The target is 50S ribosomal protein L19 from the Parcubacteria group, possibly just one domain of it: MSAVKTDTKEQIGMPDVKPGMVVRVVQAFVDDKGKEINKAFRGIVIARKHGNEIGATFTVRGEASGQIIEKIFPIHSPMVKKIEVIGESKTRRSKLYFIRELSPNKIRKKLKTKYTAKK

The starting binder is a nanobody, numbered sequentially along its chain: QVQLQESGGGLVQAGGSLRLSCAASGNLSSIYLMGWYRQAPGKERELVAGIYGNGSTLYADSVKGRFTISRDNAKNTVYLQMNSLKPEDTAVYYCAVRAPLRGRTIILYYYWGQGTQVTVSS

Folding the sequences together gives this model.
């Protein structure tokens, strides 16, 4: 990857999506009939790749239909409509892949997530 | 509420130039990214160029060296200078602003303009 240069340490505005955040991501899809529909996915951000470049992504680990899944979202995609922060963990790591090997109880103890009260 | 007004589109011959502008108004307390997306018929909307609050820019590979994004913070206006236009640049160009909504809980939300047509004839 030539010329990959990240500006992740530079401030680019209000809080940016980063590992340790618990988020609800609203993403649009086109269904079988051509209609745009929105779906929400809730989970913890475990990685952010490629900084603020055009191909930048973030990975969210969460539950859908009773299964633990991970979704990768392109941060500049127009189909990523909204990101809401509903909690934050206390972590200094830039990647949280290690939680893949931990039980839910150990994840909770390790991350000590604080949830934002709903208004 | 954020409102966006685009202008500057039109018909131009290949090799020509256009300058798009997008004026933002409303509650603009923390703009994260301002930029331009485009959508050609039958294609997905794609990011063309963006400028972050700290002034950093990004460009799609297809427009690098031909398009320049700039920002006038005093007027809350972003400009896209499009040079050396090609027929494949034909699309509706949408201004977009990414900013937080409702304080800190929604950290990414898109505001879109209505779009301006750019047509490049051969």
């Amino acid at each position: 990857m030539s010329a990959v240069k990240t500006d992740t340490k530079e401030q680019i505005g209000m809080p940016d999506v980063k590992p340790g955040m618990v988020v609800r991501v609203v993403q649009a899809f086109v269904d079988d009939k051509g209609k745009e529909i929105n779906k929400a996915f809730r989970g913890i951000v475990i990685a952010r790749k490629h900084g603020n470049e055009i191909g930048a992504t973030f990975t969210v680990r969460g539950e859908a239909s009773g299964q633990i899944i991970e979704k990768i979202f392109p941060i500049h995609s127009p189909m990523v409509k909204k990101i809401e922060v509903i909690g934050e963990s206390k972590t200094r790591r830039s990647k949280l892949y290690f939680i893949r090997e931990l039980s839910p109880n150990k994840i909770r103890k390790k991350l000590k997530t604080k949830y934002t009260a709903k208004k | 509420q954020v409102q966006l007004q685009e202008s500057g589109g039109g018909l131009v011959q290949a090799g020509g130039s256009l300058r798009l502008s997008c004026a933002a108004s409303g509650n603009l307390s923390s703009i994260y990214l301002m930029g331009w997306y485009r959508q050609a018929p039958g294609k997905e909307r794609e990011l063309v160029a963006g400028i972050y609050g700290n002034g950093s820019t990004l460009y799609a590979d297809s427009v690098k060296g031909r398009f320049t994004i700039s920002r006038d913070n005093a007027k809350n206006t972003v400009y896209l200078q499009m040079n050396s236009l090609k027929p494949e640049d034909t699309a509706v160009y949408y201004c977009a602003v990414r900013a937080p909504l409702r304080g800190r809980t929604i950290i990414l939300y898109y505001y879109w303009g209505q779009g301006t047509q750019v047509t490049v004839s051969s």

The site includes target loops around D16, N52 and I75 to P78, and a strand from K81 to V85. The binder's CDR3 pairs with that strand, while CDR1, CDR2 and framework residues meet the loops. All structures and binding effects here are computed, not measured. Each mutant is built on and compared with the template, the best design so far.

What happens when the binder takes S56Q and R104H?

The mutant is predicted to impair binding. Neither S56 in CDR2 nor R104 in CDR3 holds a steady target contact in the template, and the mutant has no reliable pose, so contacts do not explain the loss.

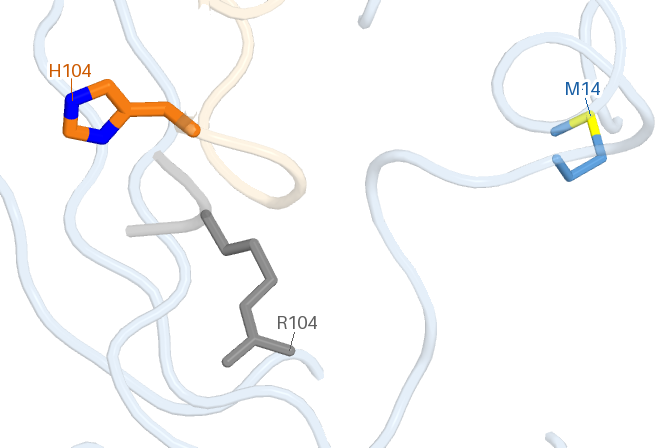
R104H near target M14, with the old side chain gray, the new one orange and target residues blue, as in all close-ups. The close-ups each come from a single predicted structure, whose polar contacts are dashed; a bond that most other predictions lack is treated as absent in the text.

How does S56N fare alongside R98Y?

The predicted effect is strongly negative. R98 in CDR3 hydrogen-bonds to the backbone of target I75. The mutant's placement is uncertain, but a rigid tyrosine may be unable to replace arginine's long, flexible hydrogen-bond donor.

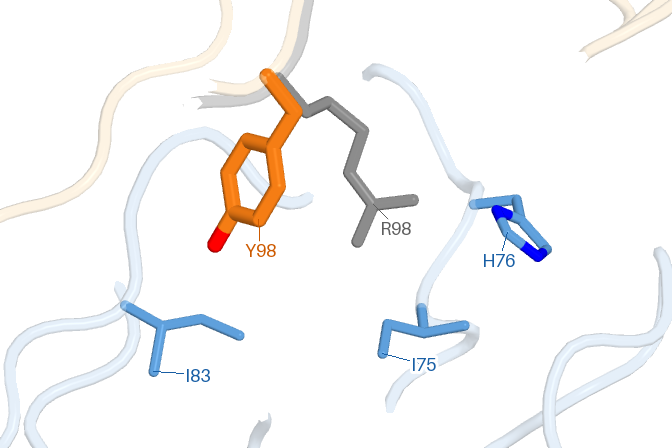
R98Y laid onto the earlier pose, with target I75, H76 and I83.

What about S56L with I107R?

This pair is predicted to impair binding and yields no dependable pose. Binder I107 pairs backbones with target I83 and packs against I83 and V85. Charged arginine plausibly suits that nonpolar patch poorly, though S56L may also contribute.

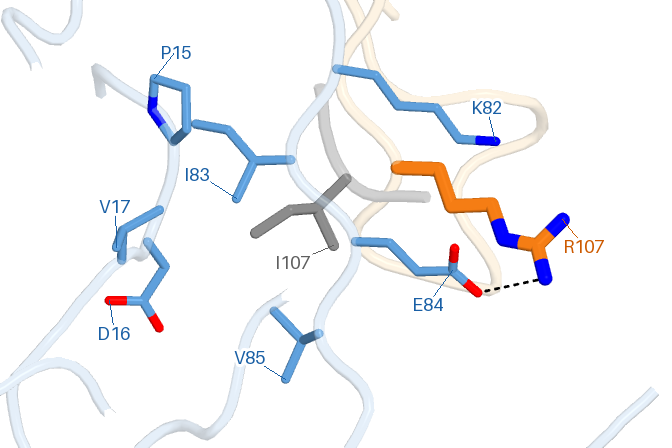
I107R with target V17, I83 and V85.

What comes of L33G and L108V?

Predicted binding falls sharply, and the pose is unresolved. L33 in CDR1 only grazes target H76, whereas L108 in CDR3 packs against target I83 and bonds to its backbone. Both edits remove nonpolar bulk, possibly loosening the loops or their fit.

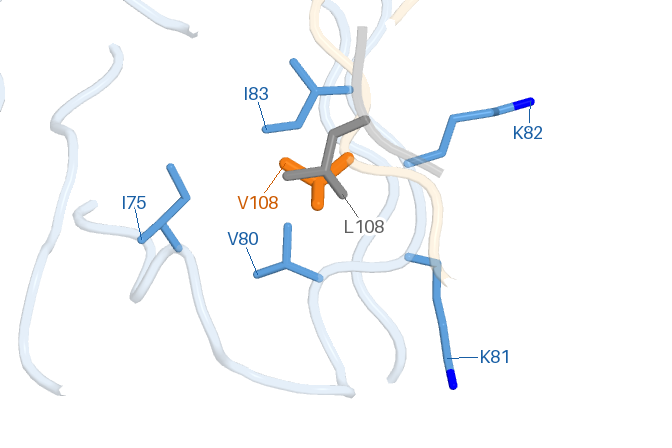
L108V laid onto the earlier pose, with target I75, K82 and I83.

How do N54Y and S56T affect CDR2?

Their predicted effect is negative. Binder N54 rests against target Q11, and S56 has no regular partner. The larger side chains might disturb the CDR2 turn, but without a trustworthy pose the cause stays open.

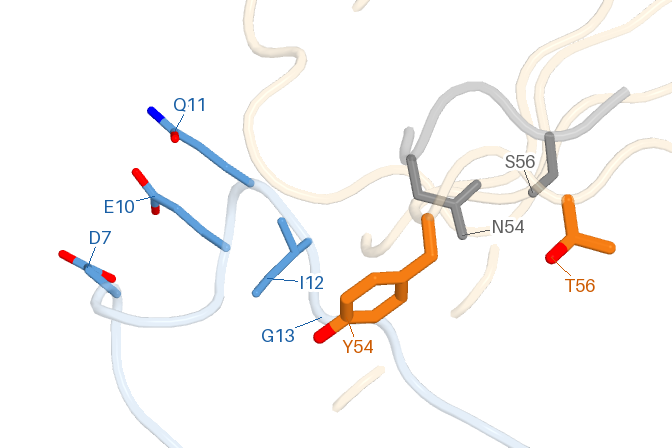
N54Y and S56T with target E10, Q11 and I12.

What if S30Y accompanies R98L?

A large loss of binding is predicted, with no settled pose. S30 in CDR1 merely brushes target M14. Leucine's side chain cannot make R98's hydrogen bond to target I75, a likely cost, although the added tyrosine cannot be excluded.

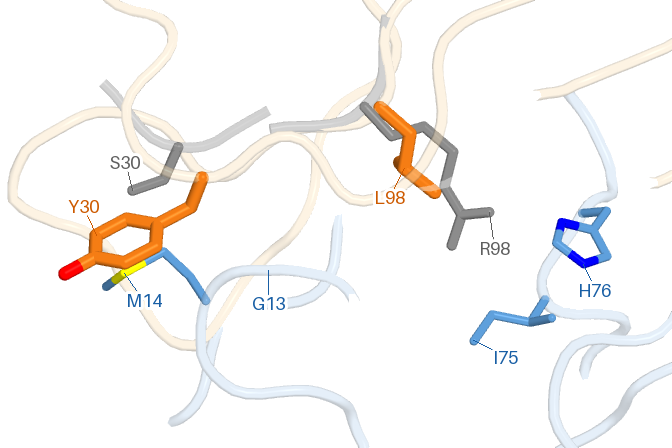
R98L and S30Y laid onto the earlier pose, with target M14, I75 and H76.

What does Y52S do together with N54Y?

The mutant is predicted to impair binding greatly and cannot be placed reliably. Binder Y52 packs against target N52 and hydrogen-bonds to its backbone and to H76. Serine may be too short to reach these partners, but N54Y also appears in an earlier unfavorable mutant.

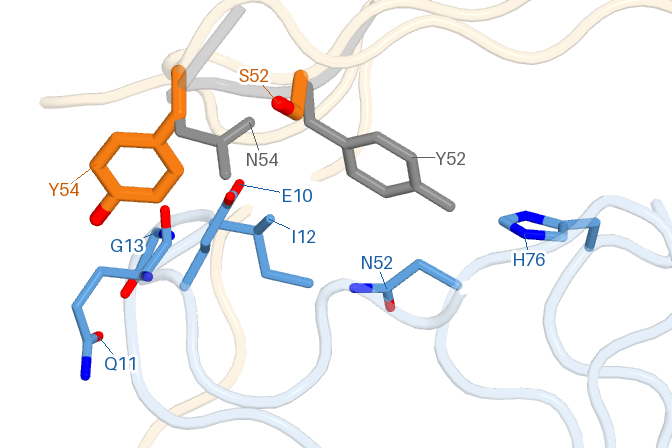
N54Y and Y52S laid onto the earlier pose, with target Q11, N52 and H76.

And Y52K with Y109E?

The predicted effect is strongly positive, and this mutant becomes the template. Binder K52 trades tyrosine's contacts for a salt bridge to target D16, despite lying near the like-charged R48. E109 in CDR3 keeps the packing against target K82 and adds a salt bridge to it. The pose shifts, bringing binder L58 against target N52 and E53, and I107 against K82. Charge pairing may explain the gain, but neither edit is tested alone.

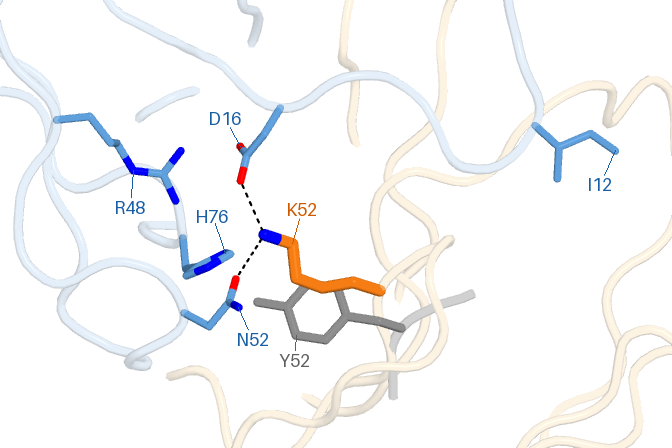
Y52K with target D16, R48, N52 and H76.

Where do S56N and Y110W lead?

They are predicted to improve binding, and both pass into the template. N56 packs against and hydrogen-bonds to target N52, which serine only grazed. In CDR3, Y110 bonds to the backbone of target H76 and S77 and packs against S77 and P78. The broader W110 also covers H76 and K81, and bonds to the backbone of S77 and V80.

The pose moves again: binder Y32 gains contacts with target P15 and H76 but loses its hydrogen bond to D16, P100 leaves target M14, and K52 loses its salt bridge. Fuller packing may outweigh those losses, though the credit cannot be divided between the edits.

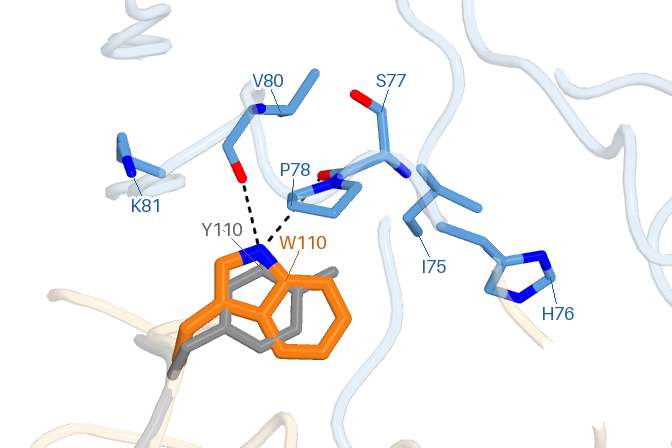
Y110W with target H76, S77, P78, V80 and K81.

How does the template respond to S30T and T105V?

The predicted effect is negative. Position 30 remains peripheral. T105 in CDR3 hydrogen-bonds to target E84 and pairs backbones with V85, whereas valine, similar in shape but lacking the hydroxyl, only packs against E84. Binder Y32 also stops packing against H76. These losses seem to outweigh a salt bridge regained between E109 and target K82.

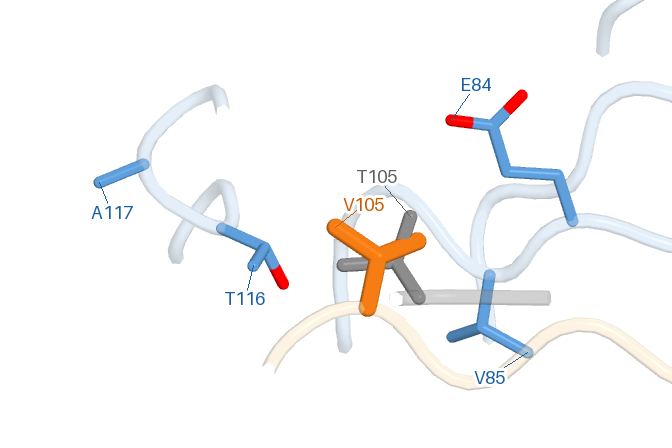
T105V with target E84 and V85.

What follows from R98G and I107T?

They are predicted to impair binding severely, leaving no credible pose. R98 now bonds to the backbone of target I75, V80 and K81, which glycine cannot imitate. Threonine also offers target I83 and V85 less nonpolar surface than I107. All three R98 replacements accompany large losses, suggesting an anchoring role, though each comes with a second edit.

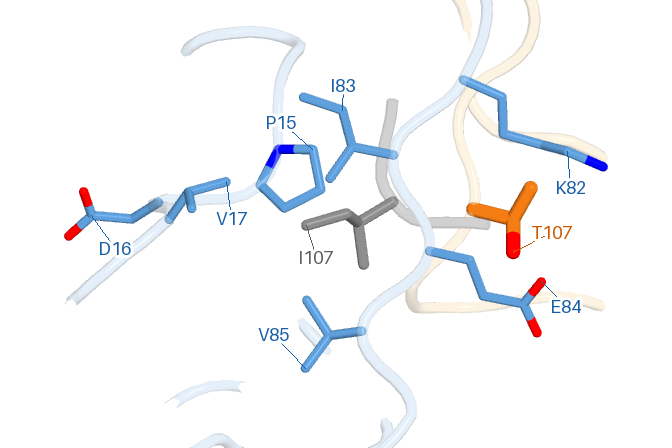
I107T with target V17, I83 and V85.

What is the effect of Y32R with Y59V?

Binding is predicted to weaken. Y32 in CDR1 packs against target P15, D16, I75 and H76 and hydrogen-bonds to R48 and H76. Arginine contacts only D16, forming a salt bridge, while position 59 skims target I54 either way. The shifted pose also breaks the N56 bond to target N52 and the R98 bond to I75. One charge pair apparently cannot compensate.

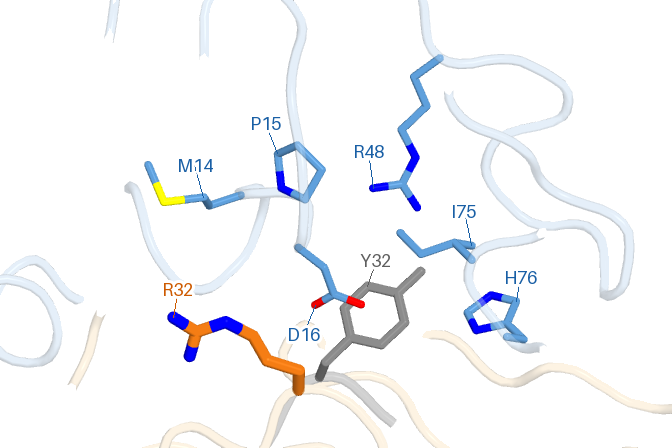
Y32R with target P15, D16, R48 and H76.

How about I31A combined with I107R?

This mutant is predicted to impair binding. Alanine in CDR1 gives up light contact with target M14 and P15. R107 loses isoleucine's backbone pairing and nonpolar packing, lying instead against target E84 and near positively charged K82. Binder Y32 and N54 lose contacts too, while T105 gains one with target A117. The result again suggests that position 107 prefers a nonpolar side chain.

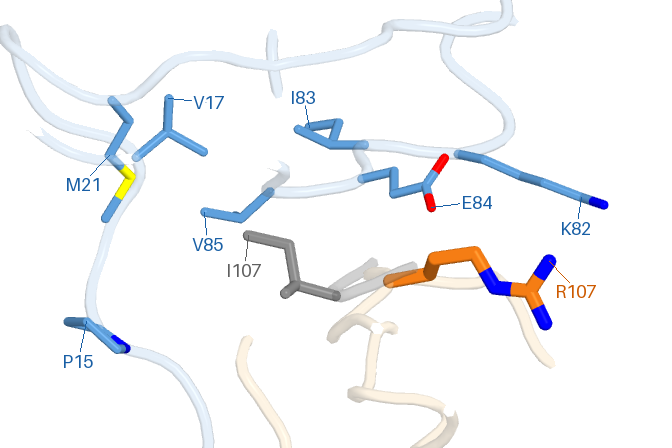
I107R with target K82, I83, E84 and V85.

What results when L33G is paired with G53N?

The predicted effect is very negative. L33 and G53 only graze target H76 and M14, respectively, and their replacements make no steady contact. The pose shifts, and binder Y32 loses contacts with target D16, I75 and H76. Since both L33G mutants fare badly, leucine may brace neighboring Y32.

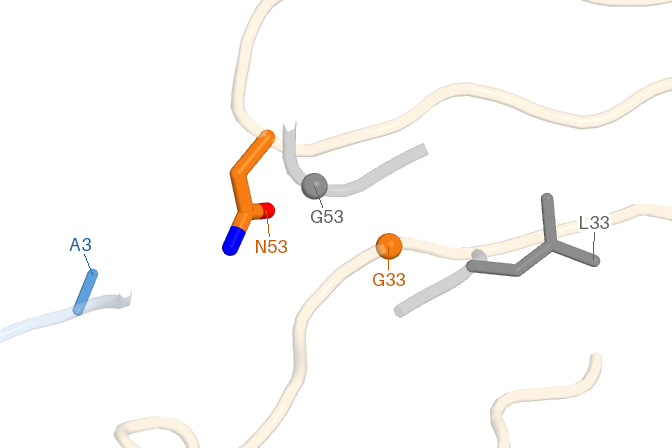
G53N and L33G, with the old binder laid onto the new pose and target A3 drawn.

What do I106L and L108G do in CDR3?

Together they are predicted to impair binding substantially. I106 packs against target K82 and E84, but leucine hardly reaches the strand. Glycine loses L108's packing against target P15, I75 and I83, along with the backbone pairing. In the altered pose, binder Y32 and K52 regain bonds to D16, but Y32 leaves I75 and H76. As with L108V, too little bulk may be the problem.

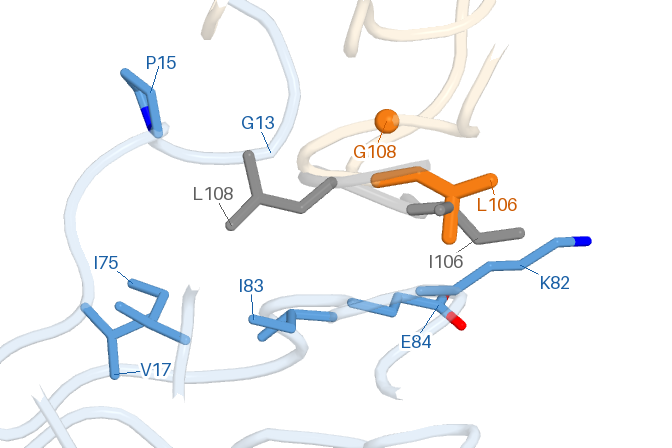
I106L and L108G with target P15, I75, K82, I83 and E84.

How does Y32H work out with I106R?

The predicted effect is roughly neutral, so the template stays. H32 packs against target M14 and P15 and bonds to the M14 backbone, giving up tyrosine's other partners. R106 swaps contact with K82 and E84 for packing and backbone pairing with V85. The pose shifts, and binder N54, P100 and W110 each lose a contact. Gains and losses may cancel.

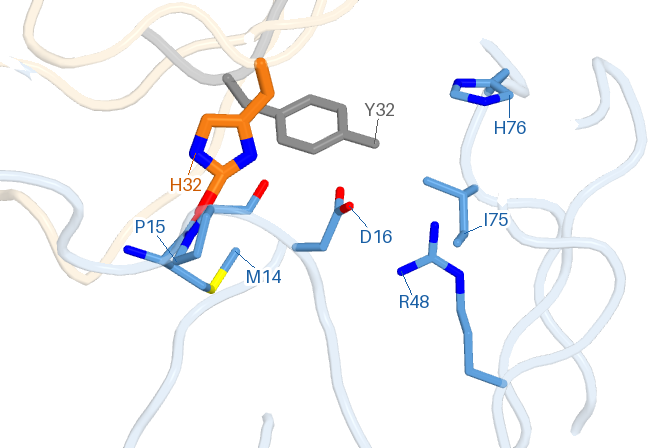
Y32H with target M14, P15, D16 and H76.

The best design carries Y52K, S56N, Y109E and Y110W, and is predicted to bind far better than the start, with a confidently modelled interface: QVQLQESGGGLVQAGGSLRLSCAASGNLSSIYLMGWYRQAPGKERELVAGIKGNGNTLYADSVKGRFTISRDNAKNTVYLQMNSLKPEDTAVYYCAVRAPLRGRTIILEWYWGQGTQVTVSS

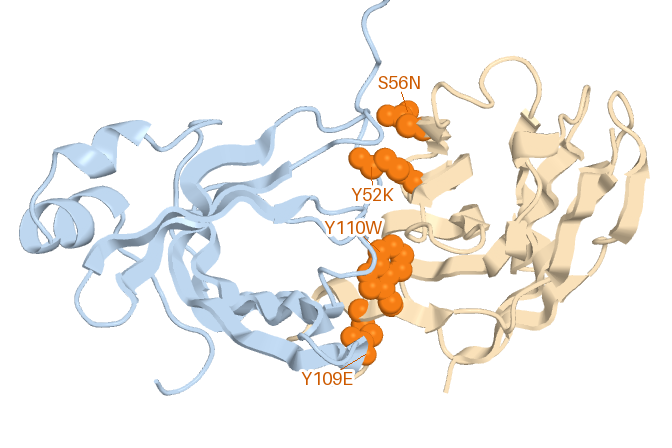
The final complex, with the target pale blue, the binder pale orange and side chains that differ from the start as orange spheres.

The predictions favor a CDR3 paired with the target's strand, with threonine at 105 beside E84 and bulky nonpolar residues at 107 and 108 against I83 and its neighbors. The target's I75 to K81 stretch appears to suit arginine at 98 and tryptophan at 110, while framework Y37, R45 and W112 cover P78. Also favored are a ring at 32 near target P15, leucine at 33 and asparagine at 56 facing target N52.

Lysine at 52 and glutamate at 109 are favored as a pair, although their salt bridges do not persist in the final model. The predictions argue against replacing R98, shrinking L33 or L108, putting charge at 107, tyrosine at 54, and trading broad packing for a single salt bridge. Because the edits come in pairs, each preference remains an inference.